# Substitutions in a minibinder against a ferric uptake regulation protein

A lone cysteine lay among the leucines of the binding site, with glutamates nearby on the same helix. The target was the ferric uptake regulation protein from Chloroflexota, and the binder was a helical miniprotein of 71 residues. All structures and binding outcomes here were estimated by computation, and none was measured.

Target sequence: MAHHTAMLADLRHAGHRLTPQREIVLAVICESEGHISAEEILKRVRARYPYLNKSAVYRTLDLLAQLNLVNITDFGEGRALYEMHRDPHHHHLICRKCHKMNEVDERVFTSLEKKLLADYGFVADLDHFAIWGLCRKCSASRRK

Starting binder: GLKDRGLKAFEKGIKASDEEESDRLFSELFRLFVEAVKKKASKEYRSLLRRMLLIAVRYKVKKRKKKKKKQ

Here is the predicted structure of the unmutated complex.
């Protein structure tokens, strides 16, 4: 089954009604005012709905991300951080060694968009994304 | 521009609304947003609905915090 076909099926189910589970998951992420893990989301949701199972929370998180209501930063191995979607889009620099995250000034990506258009005739759609690399500290130690 | 004025007007309205009206608006916006995605409405329209939804969520959270502090 094609990926976007599965996404459309999920959206059809979501359009039946707004459930308390979907509201509370989104509200918990909003209240965090930053990045929050799925484990912490589950903990906070269960403070209000103790019977809510883990898979229901993960399905809701996937739906909210598919709708672009939340953004996911995936560190691999089941570790992901969630945050509310913001306009204008913001982007992260992530150190692959220590996982320190920094937000990048939007003007950096505006300049990139302009260069891509001017030099390649390419109209870029820069949505939220992360740029992986090494921070100053980890880059210095790498030379050893 | 025109989208920014509409969003400011919506934000002013949601800020002034009570909790029941805010809940109703959030529910309706969510339904409209999902429908817009299903029907492949324009990028601009979908973006507007998403931004309104996120504003509504923000004020819903703020009103809950305000209510708890008064108690």
């Amino acid at each position: 089954m094609a990926h976007h076909t599965a996404m459309l099926a999920d959206l059809r189910h979501a359009g039946h009604r707004l459930t308390p589970q979907r509201e509370i998951v989104l509200a918990v992420i909003c209240e965090s005012e930053g990045h929050i893990s799925a484990e912490e989301i589950l903990k906070r949701v269960r403070a209000r709905y103790p019977y809510l199972n883990k898979s229901a929370v993960y399905r809701t998180l996937d739906l909210l991300a598919q709708l672009n209501l939340v953004n996911i930063t995936d560190f691999g191995e089941g570790r992901a951080l969630y945050e509310m979607h913001r306009d204008p889009h913001h982007h992260h620099l992530i150190c692959r060694k220590c996982h320190k995250m920094n937000e990048v000034d939007e003007r950096v990506f505006t300049s990139l968009e302009k260069k891509l258009l001017a030099d390649y005739g390419f109209v870029a759609d820069l949505d939220h994304f992360a740029i992986w690399g090494l921070c100053r500290k980890c880059s210095a130690s790498r030379r050893k | 521009g025109l989208k920014d004025r509409g969003l400011k007007a919506f934000e002013k309205g949601i800020k002034a609304s009570d909790e029941e009206e805010s809940d109703r608006l959030f529910s309706e916006l969510f339904r409209l947003f999902v429908e817009a995605v299903k029907k492949k409405a324009s990028k601009e329209y979908r973006s507007l609905l998403r931004r309104m939804l996120l504003i509504a969520v923000r004020y819903k959270v703020k009103k809950r915090k305000k209510k708890k502090k008064k108690q």

The starting model met the target with its second and third helices. On helix 2, binder Phe26, Phe30, Phe33 and Val34 covered a patch that included target Leu11, Leu26, Leu67 and Leu69. On helix 3, binder Leu53, Leu54, Val57 and Val61 extended this nonpolar face to target Cys30. Binder Lys43, Lys60 and Lys65 formed salt bridges with target Asp125, Glu23 and Glu33, respectively. Each variant was built on the running best, initially this design.

## K38E

The predicted effect of K38E on binding was neutral. On binder helix 2, Lys38 had rested against target Leu11 and Arg12. Glutamate formed a salt bridge with Arg12 but left Leu11, so the better charge match may have been offset by lost packing. The substitution was not kept.

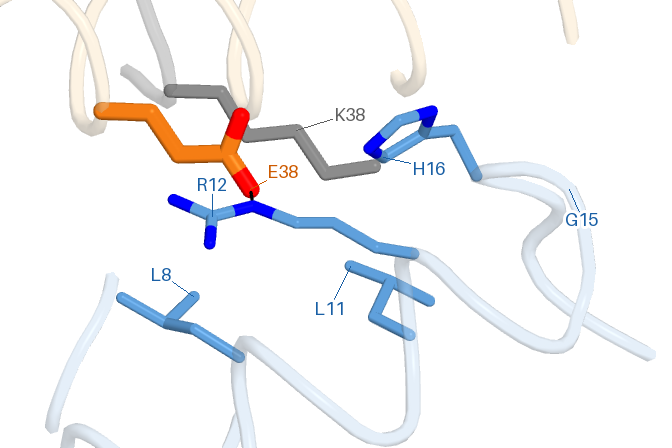
K38E, with the old side chain in gray, the new one in orange, and target residues including Leu11, Arg12 and His16 in blue. Dashes in these pictures mark polar contacts in a single prediction; the discussion ignores those that don't recur across predictions.

## K65E

The K65E variant was judged inconsequential for predicted binding. Lys65, on binder helix 3, lost its salt bridge to target Glu33, and the glutamate found no lasting partner. Elsewhere, binder Phe30 gained contact with target His16 and Arg17. The bridge appeared dispensable, and the starting design remained the running best.

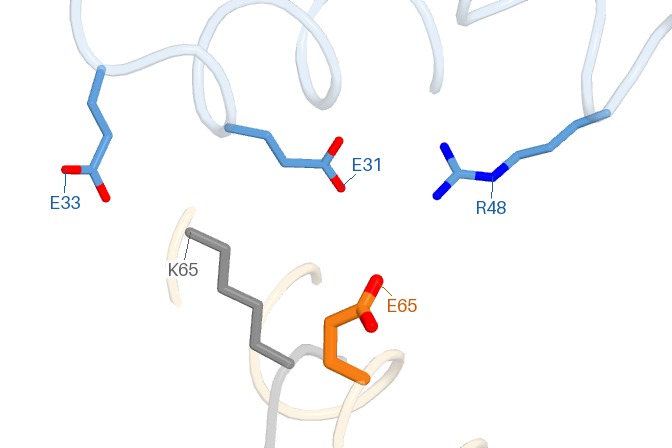
K65E beside target Glu31, Glu33 and Arg48.

## V57W

Carrying V57W, the binder was predicted to interact far more weakly than the running best. Val57, on binder helix 3, had sat against target Leu26 and Cys30. With tryptophan there, the binder could not be placed reliably, probably because the rigid indole was too large for the space. Valine stayed.

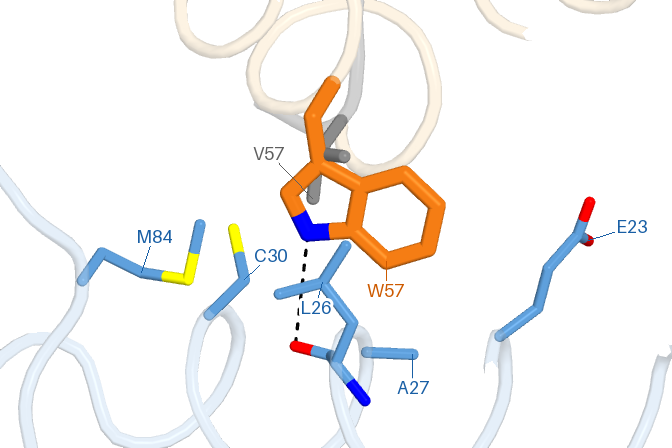
V57W with target Leu26, Cys30 and Met84.

## V37I

V37I was flagged as a possible affinity gain. Val37, on binder helix 2, had only grazed target Leu67, whereas isoleucine reached target Met7 and Leu11. Binder Phe30 also picked up target His16 and Arg17, and binder Arg31 met His16. The same Phe30 contacts had appeared with K65E without benefit, making the added nonpolar reach a likelier explanation. This variant became the running best.

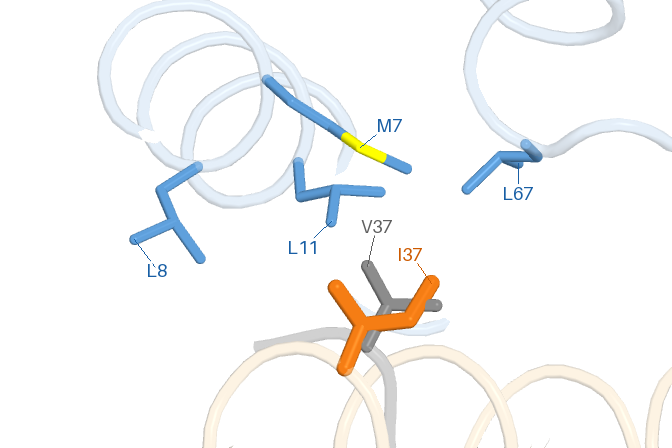
V37I among target Met7, Leu8, Leu11 and Leu67.

## V57L

V57L had a positive effect on modelled binding. Binder Leu57 retained the contacts with target Leu26 and Cys30 and extended to Met84. The gain came even though binder Leu54 left target Leu69 and binder Lys65 lost its bridge to target Glu33. Together with V57W, this suggested room for a somewhat longer aliphatic side chain but not a bulky ring system. V57L was carried forward with V37I.

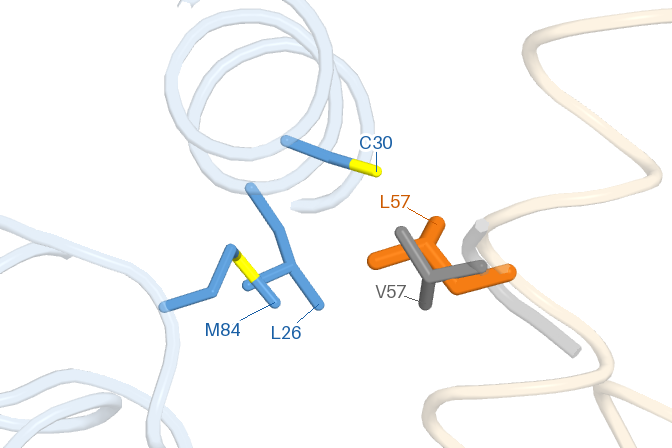
V57L facing target Leu26, Cys30 and Met84.

## R50K/L53D/K65E

The computed verdict on R50K/L53D/K65E was strongly detrimental. On helix 3, binder Arg50 had lain along target Asn68 and Leu69 and hydrogen-bonded to His85. Binder Leu53 had also touched Leu69, and binder Lys65 had met target Glu31. The variant had no dependable binding geometry and was dropped. K65E had been tolerated earlier, and a charged aspartate against a leucine was a plausible cause, but its effect could not be separated from that of R50K.

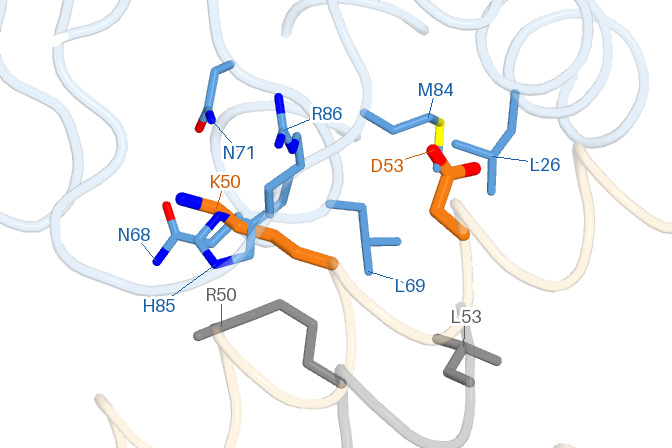
R50K and L53D laid onto the earlier design's pose, near target Asn68, Leu69 and His85.

## R31S

With R31S, the predicted interaction about matched that of the running best. Arg31, on binder helix 2, had by now only brushed target Gly15 and His16, and serine stayed faintly in touch with His16. The long, charged side chain seemed to add little at this edge. The running best was unchanged.

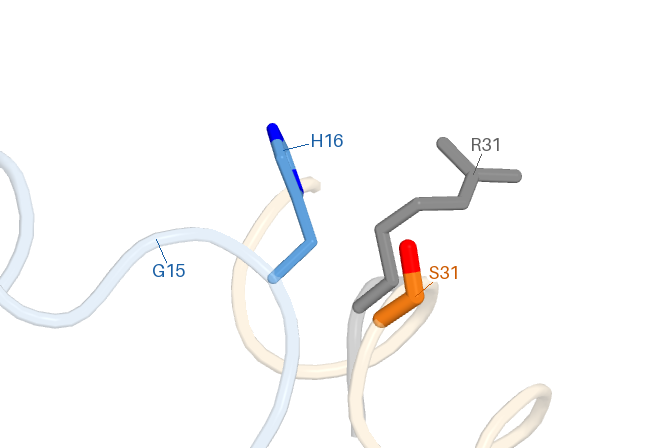
R31S next to target Gly15 and His16.

## E11G/F26V/R31D

E11G/F26V/R31D was flagged for a large predicted affinity loss. Binder position 11, on helix 1, had no persistent target contact before or after. On helix 2, binder Phe26 had leaned on target Leu18 and Glu23, while valine scarcely reached Leu18. Binder Asp31 gained a salt bridge with target Arg17.

Elsewhere, binder Phe30 and Val34 gained target Leu69 and Leu67, respectively, while binder Leu57 and Lys65 lost target Met84 and Glu31. Reduced packing or a helix loosened by glycine could have contributed. None of these substitutions was kept.

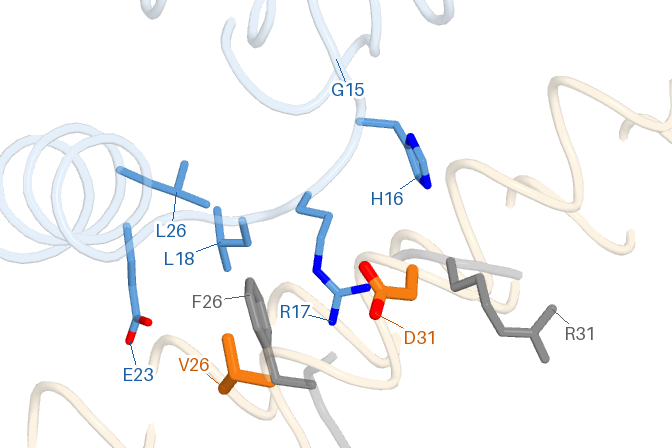
R31D and F26V with target His16, Arg17, Leu18 and Glu23.

## F26V/R31D/F33Y

The expected effect of F26V/R31D/F33Y on binding was neutral. Binder Val26 again hardly reached target Leu18, and binder Asp31 only skimmed target His16 and Arg17. Tyr33, on binder helix 2, preserved the ring contacts with target Leu67 and Leu69 and added a hydrogen bond to the Leu67 backbone.

The shifts elsewhere matched those of the previous variant, so they did not explain the difference. Tyrosine may have compensated for a loss, or the earlier glycine may have done the harm. The running best stood.

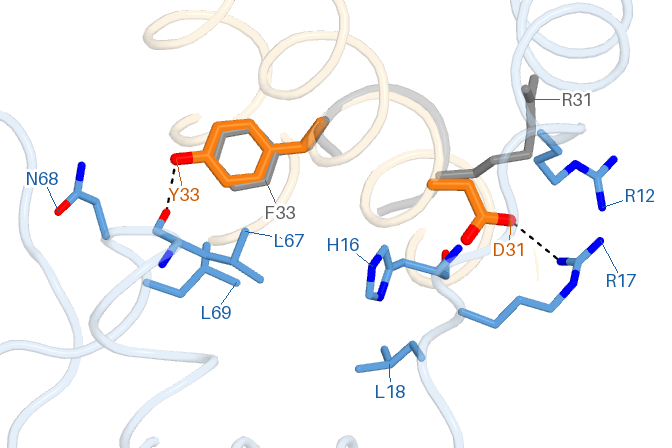
F33Y and R31D, with the old binder laid onto the new pose, near target His16, Arg17, Leu67 and Leu69.

## F30Q/L54F/V61H

The F30Q/L54F/V61H variant was rated highly detrimental to predicted binding. Binder Phe30 had contacted target Arg17, Leu18 and Leu67. On helix 3, binder Leu54 had met target Met84 and His85, and binder Val61 had met target Ala27, Cys30 and Glu31. No trustworthy complex emerged, and the variant was discarded. Added polarity or bulk on this nonpolar face could have been responsible, but no substitution was isolated.

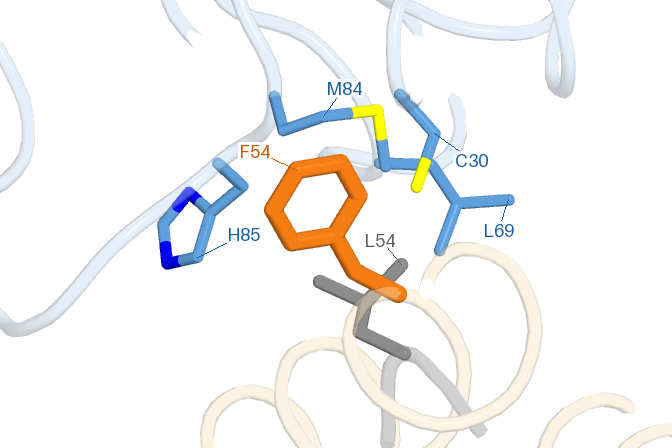
L54F laid onto the earlier design's pose, among target Cys30, Leu69, Met84 and His85.

## I37Y

Carrying I37Y, the binder formed a weaker modelled interaction than the running best, in which binder Ile37 now lay against target Leu67. Tyrosine touched both target Leu11 and Leu67, while binder Leu57 lost target Met84. The local contacts did not explain the decline, although the larger ring may have shifted the binder's seating. Isoleucine was retained.

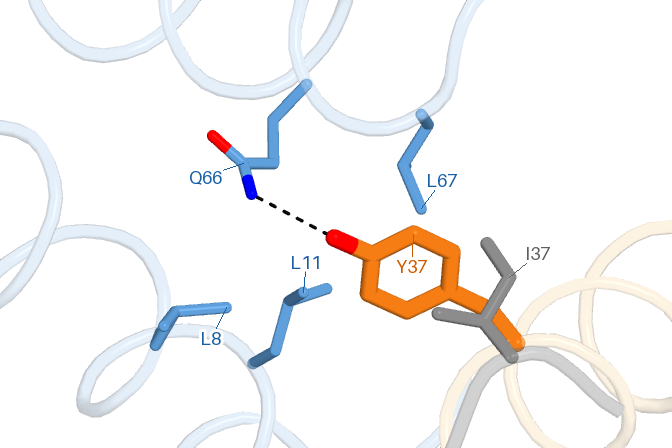
I37Y with target Leu8, Leu11, Gln66 and Leu67.

## K38R/R50Y/K65A

The flag on K38R/R50Y/K65A was a steep loss of predicted affinity. Binder Lys38 had lightly touched target Leu11 and Arg12, binder Arg50 had engaged target Asn68, Leu69 and His85, and binder Lys65 had met target Glu31. The variant's placement was too uncertain to read, and it was set aside. Both variants that replaced Arg50 fared badly, hinting that its reach and hydrogen bonding mattered, though both carried other changes.

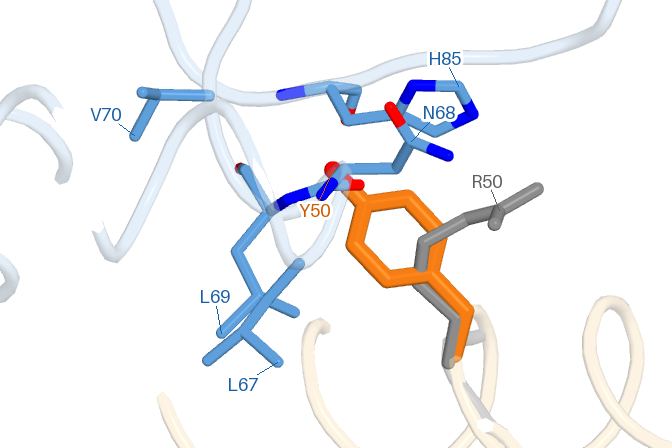
R50Y laid onto the earlier design's pose, beside target Asn68, Leu69 and His85.

## F30N/R31L/K43R

The computed effect of F30N/R31L/K43R on binding was strongly negative. The substitutions replaced the binder's Phe30 ring against target Arg17, Leu18 and Leu67, its peripheral Arg31, and its helix 3 lysine that had bridged to target Asp125. No reliable bound arrangement resulted. Since position 31 had tolerated serine and K43R preserved charge, the small, polar Asn30 was the leading suspect, though unproven. The variant was not kept.

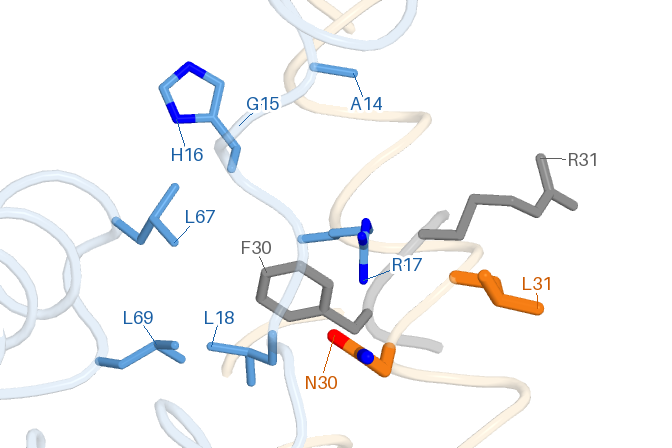
F30N and R31L near target His16, Arg17, Leu18 and Leu67.

## K67R

The verdict on K67R was that it made little difference to predicted binding. Neither lysine nor arginine, near the end of binder helix 3, held a contact with the target, and the charge was conserved. Lysine stayed.

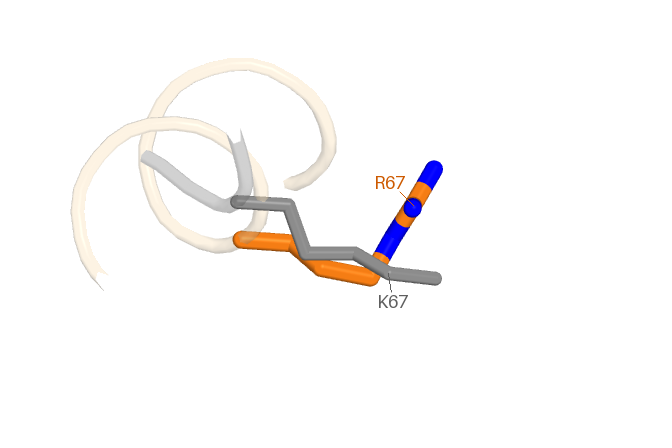
K67R, with no target residue close enough to be drawn.

## K60H

With K60H, the binder was expected to hold the target far more weakly than the running best did. Lys60, on binder helix 3, had lain against target Glu23 and formed a salt bridge with it. Histidine, shorter and mostly uncharged, offered only a hydrogen bond, which suggested that the charge pair mattered. Binder Leu57 also lost target Met84, and binder Lys68 approached the like-charged target Arg48. A new hydrogen bond from binder Ser47 to target Asp87 did not compensate, and Lys60 was retained.

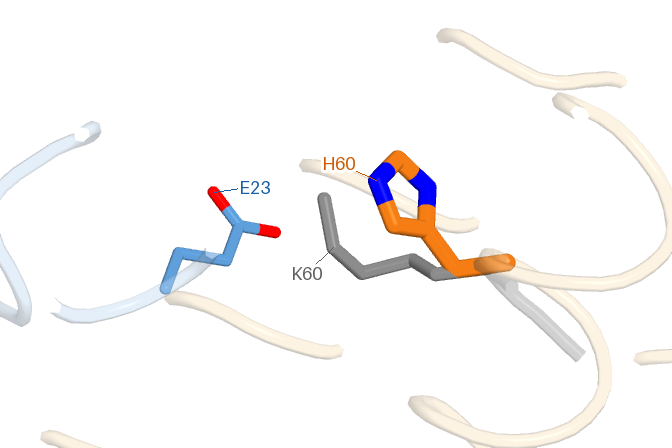
K60H opposite target Glu23.

## K60R/V61L/K65R

K60R/V61L/K65R was flagged for a large drop in modelled affinity. Binder Arg60 kept the salt bridge to target Glu23 but lost the lysine's packing. Binder Leu61 held target Ala27 and Cys30 but left Glu31, which binder Arg65 only grazed. Binder Arg50, Leu54 and Leu57 lost target Asn68, His85 and Met84, respectively. The larger side chains may together have displaced helix 3 despite conserving charge. The variant was dropped.

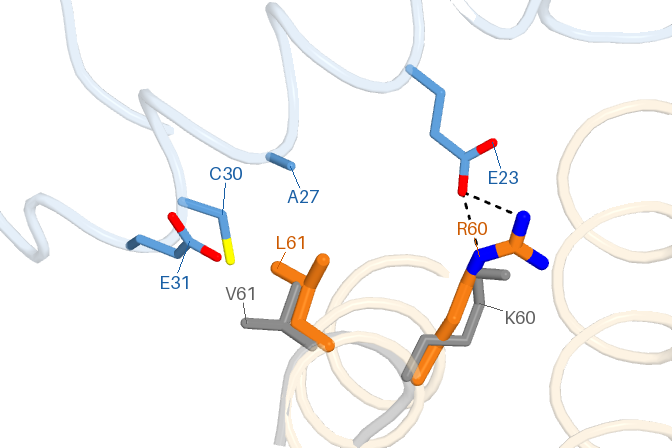
V61L and K60R, with the old binder laid onto the new pose, near target Glu23, Ala27, Cys30 and Glu31.

## R31S/F33Y/K38E

The predicted effect of R31S/F33Y/K38E on binding was positive. On helix 2, binder Ser31 stayed in marginal contact with target His16, and binder Tyr33 again added a hydrogen bond to the target's Leu67 backbone. Where binder Lys38 had merely brushed target Leu11 and Arg12, glutamate rested on target Leu8, bridged to Arg12 and hydrogen-bonded to His16. Binder Phe30 gained target Leu11, while binder Lys65 left target Glu31 and binder Lys68 neared target Arg48.

Each substitution had previously appeared in a neutral variant, so none could take sole credit. Small polar gains may have added up, or Glu38 may have fitted better once V37I and V57L were present. This variant became the running best.

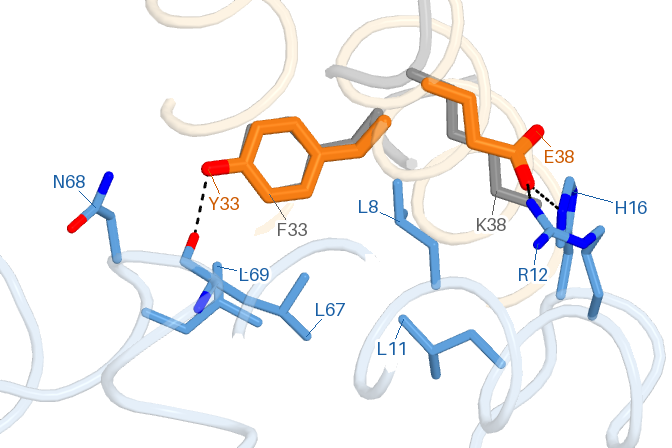
K38E and F33Y with target Leu8, Arg12, His16, Leu67 and Leu69.

## F30R

The F30R variant was judged severely detrimental to computed binding. Binder Phe30 had nestled among target Leu11, His16, Arg17, Leu18 and Leu67. With arginine, no credible placement was found, probably because a positive charge suited neither the leucines nor the neighbouring target Arg17. Phenylalanine was retained.

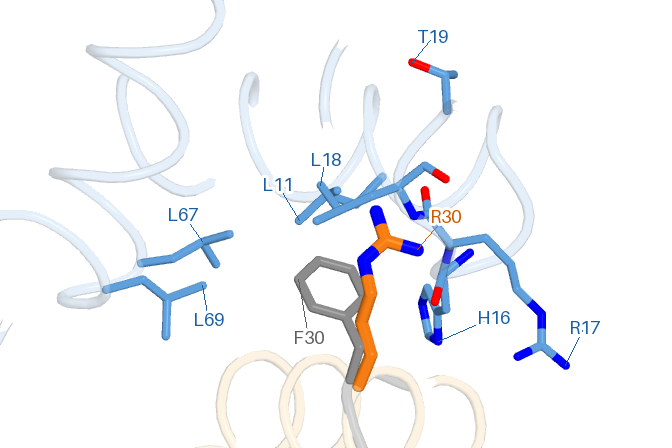
F30R laid onto the earlier design's pose, among target Leu11, His16, Arg17, Leu18 and Leu67.

## R31S/F33Y/V37I/K38E/V57L and what the target favored

The best design overall carried R31S/F33Y/V37I/K38E/V57L. Its interface was modelled with confidence, and its predicted binding was far better than that of the start.

Final binder: GLKDRGLKAFEKGIKASDEEESDRLFSELFSLYVEAIEKKASKEYRSLLRRMLLIALRYKVKKRKKKKKKQ

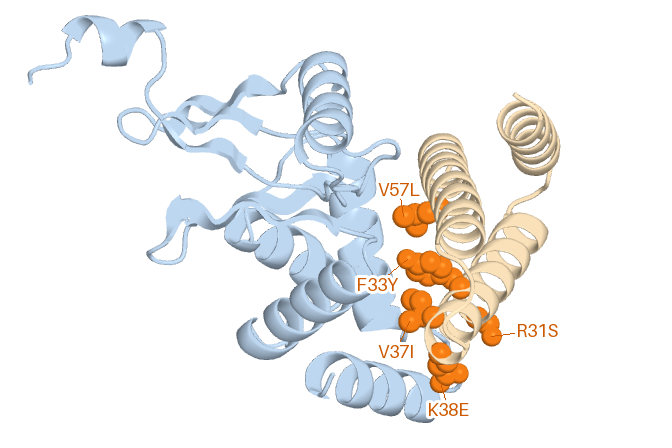
The final complex, with the target in pale blue, the binder in pale orange, and side chains that differ from the start as orange spheres.

The predictions favored a closely fitted nonpolar core. Binder position 30 was best left as phenylalanine among the target's leucines, and every variant with a polar or charged residue there fared far worse. Modest aliphatic growth helped, with leucine at binder position 57 against target Leu26, Cys30 and Met84, and isoleucine at binder position 37, although the latter's contacts varied between models. Large aromatics did worse at both. Binder Phe26, Val34, Leu53, Leu54 and Val61 completed this face but were never tested singly.

Around the core, the predictions favored binder Lys60 against target Glu23 and, in combination, binder Tyr33 at the target's Leu67 backbone and binder Glu38 beside target Arg12 and His16. Weaker evidence supported keeping binder Arg50 near target His85, while binder positions 31, 65 and 67 tolerated the single substitutions tried. The changes to avoid were polarity in the core, histidine in place of Lys60, and excess bulk along the contact face of helix 3.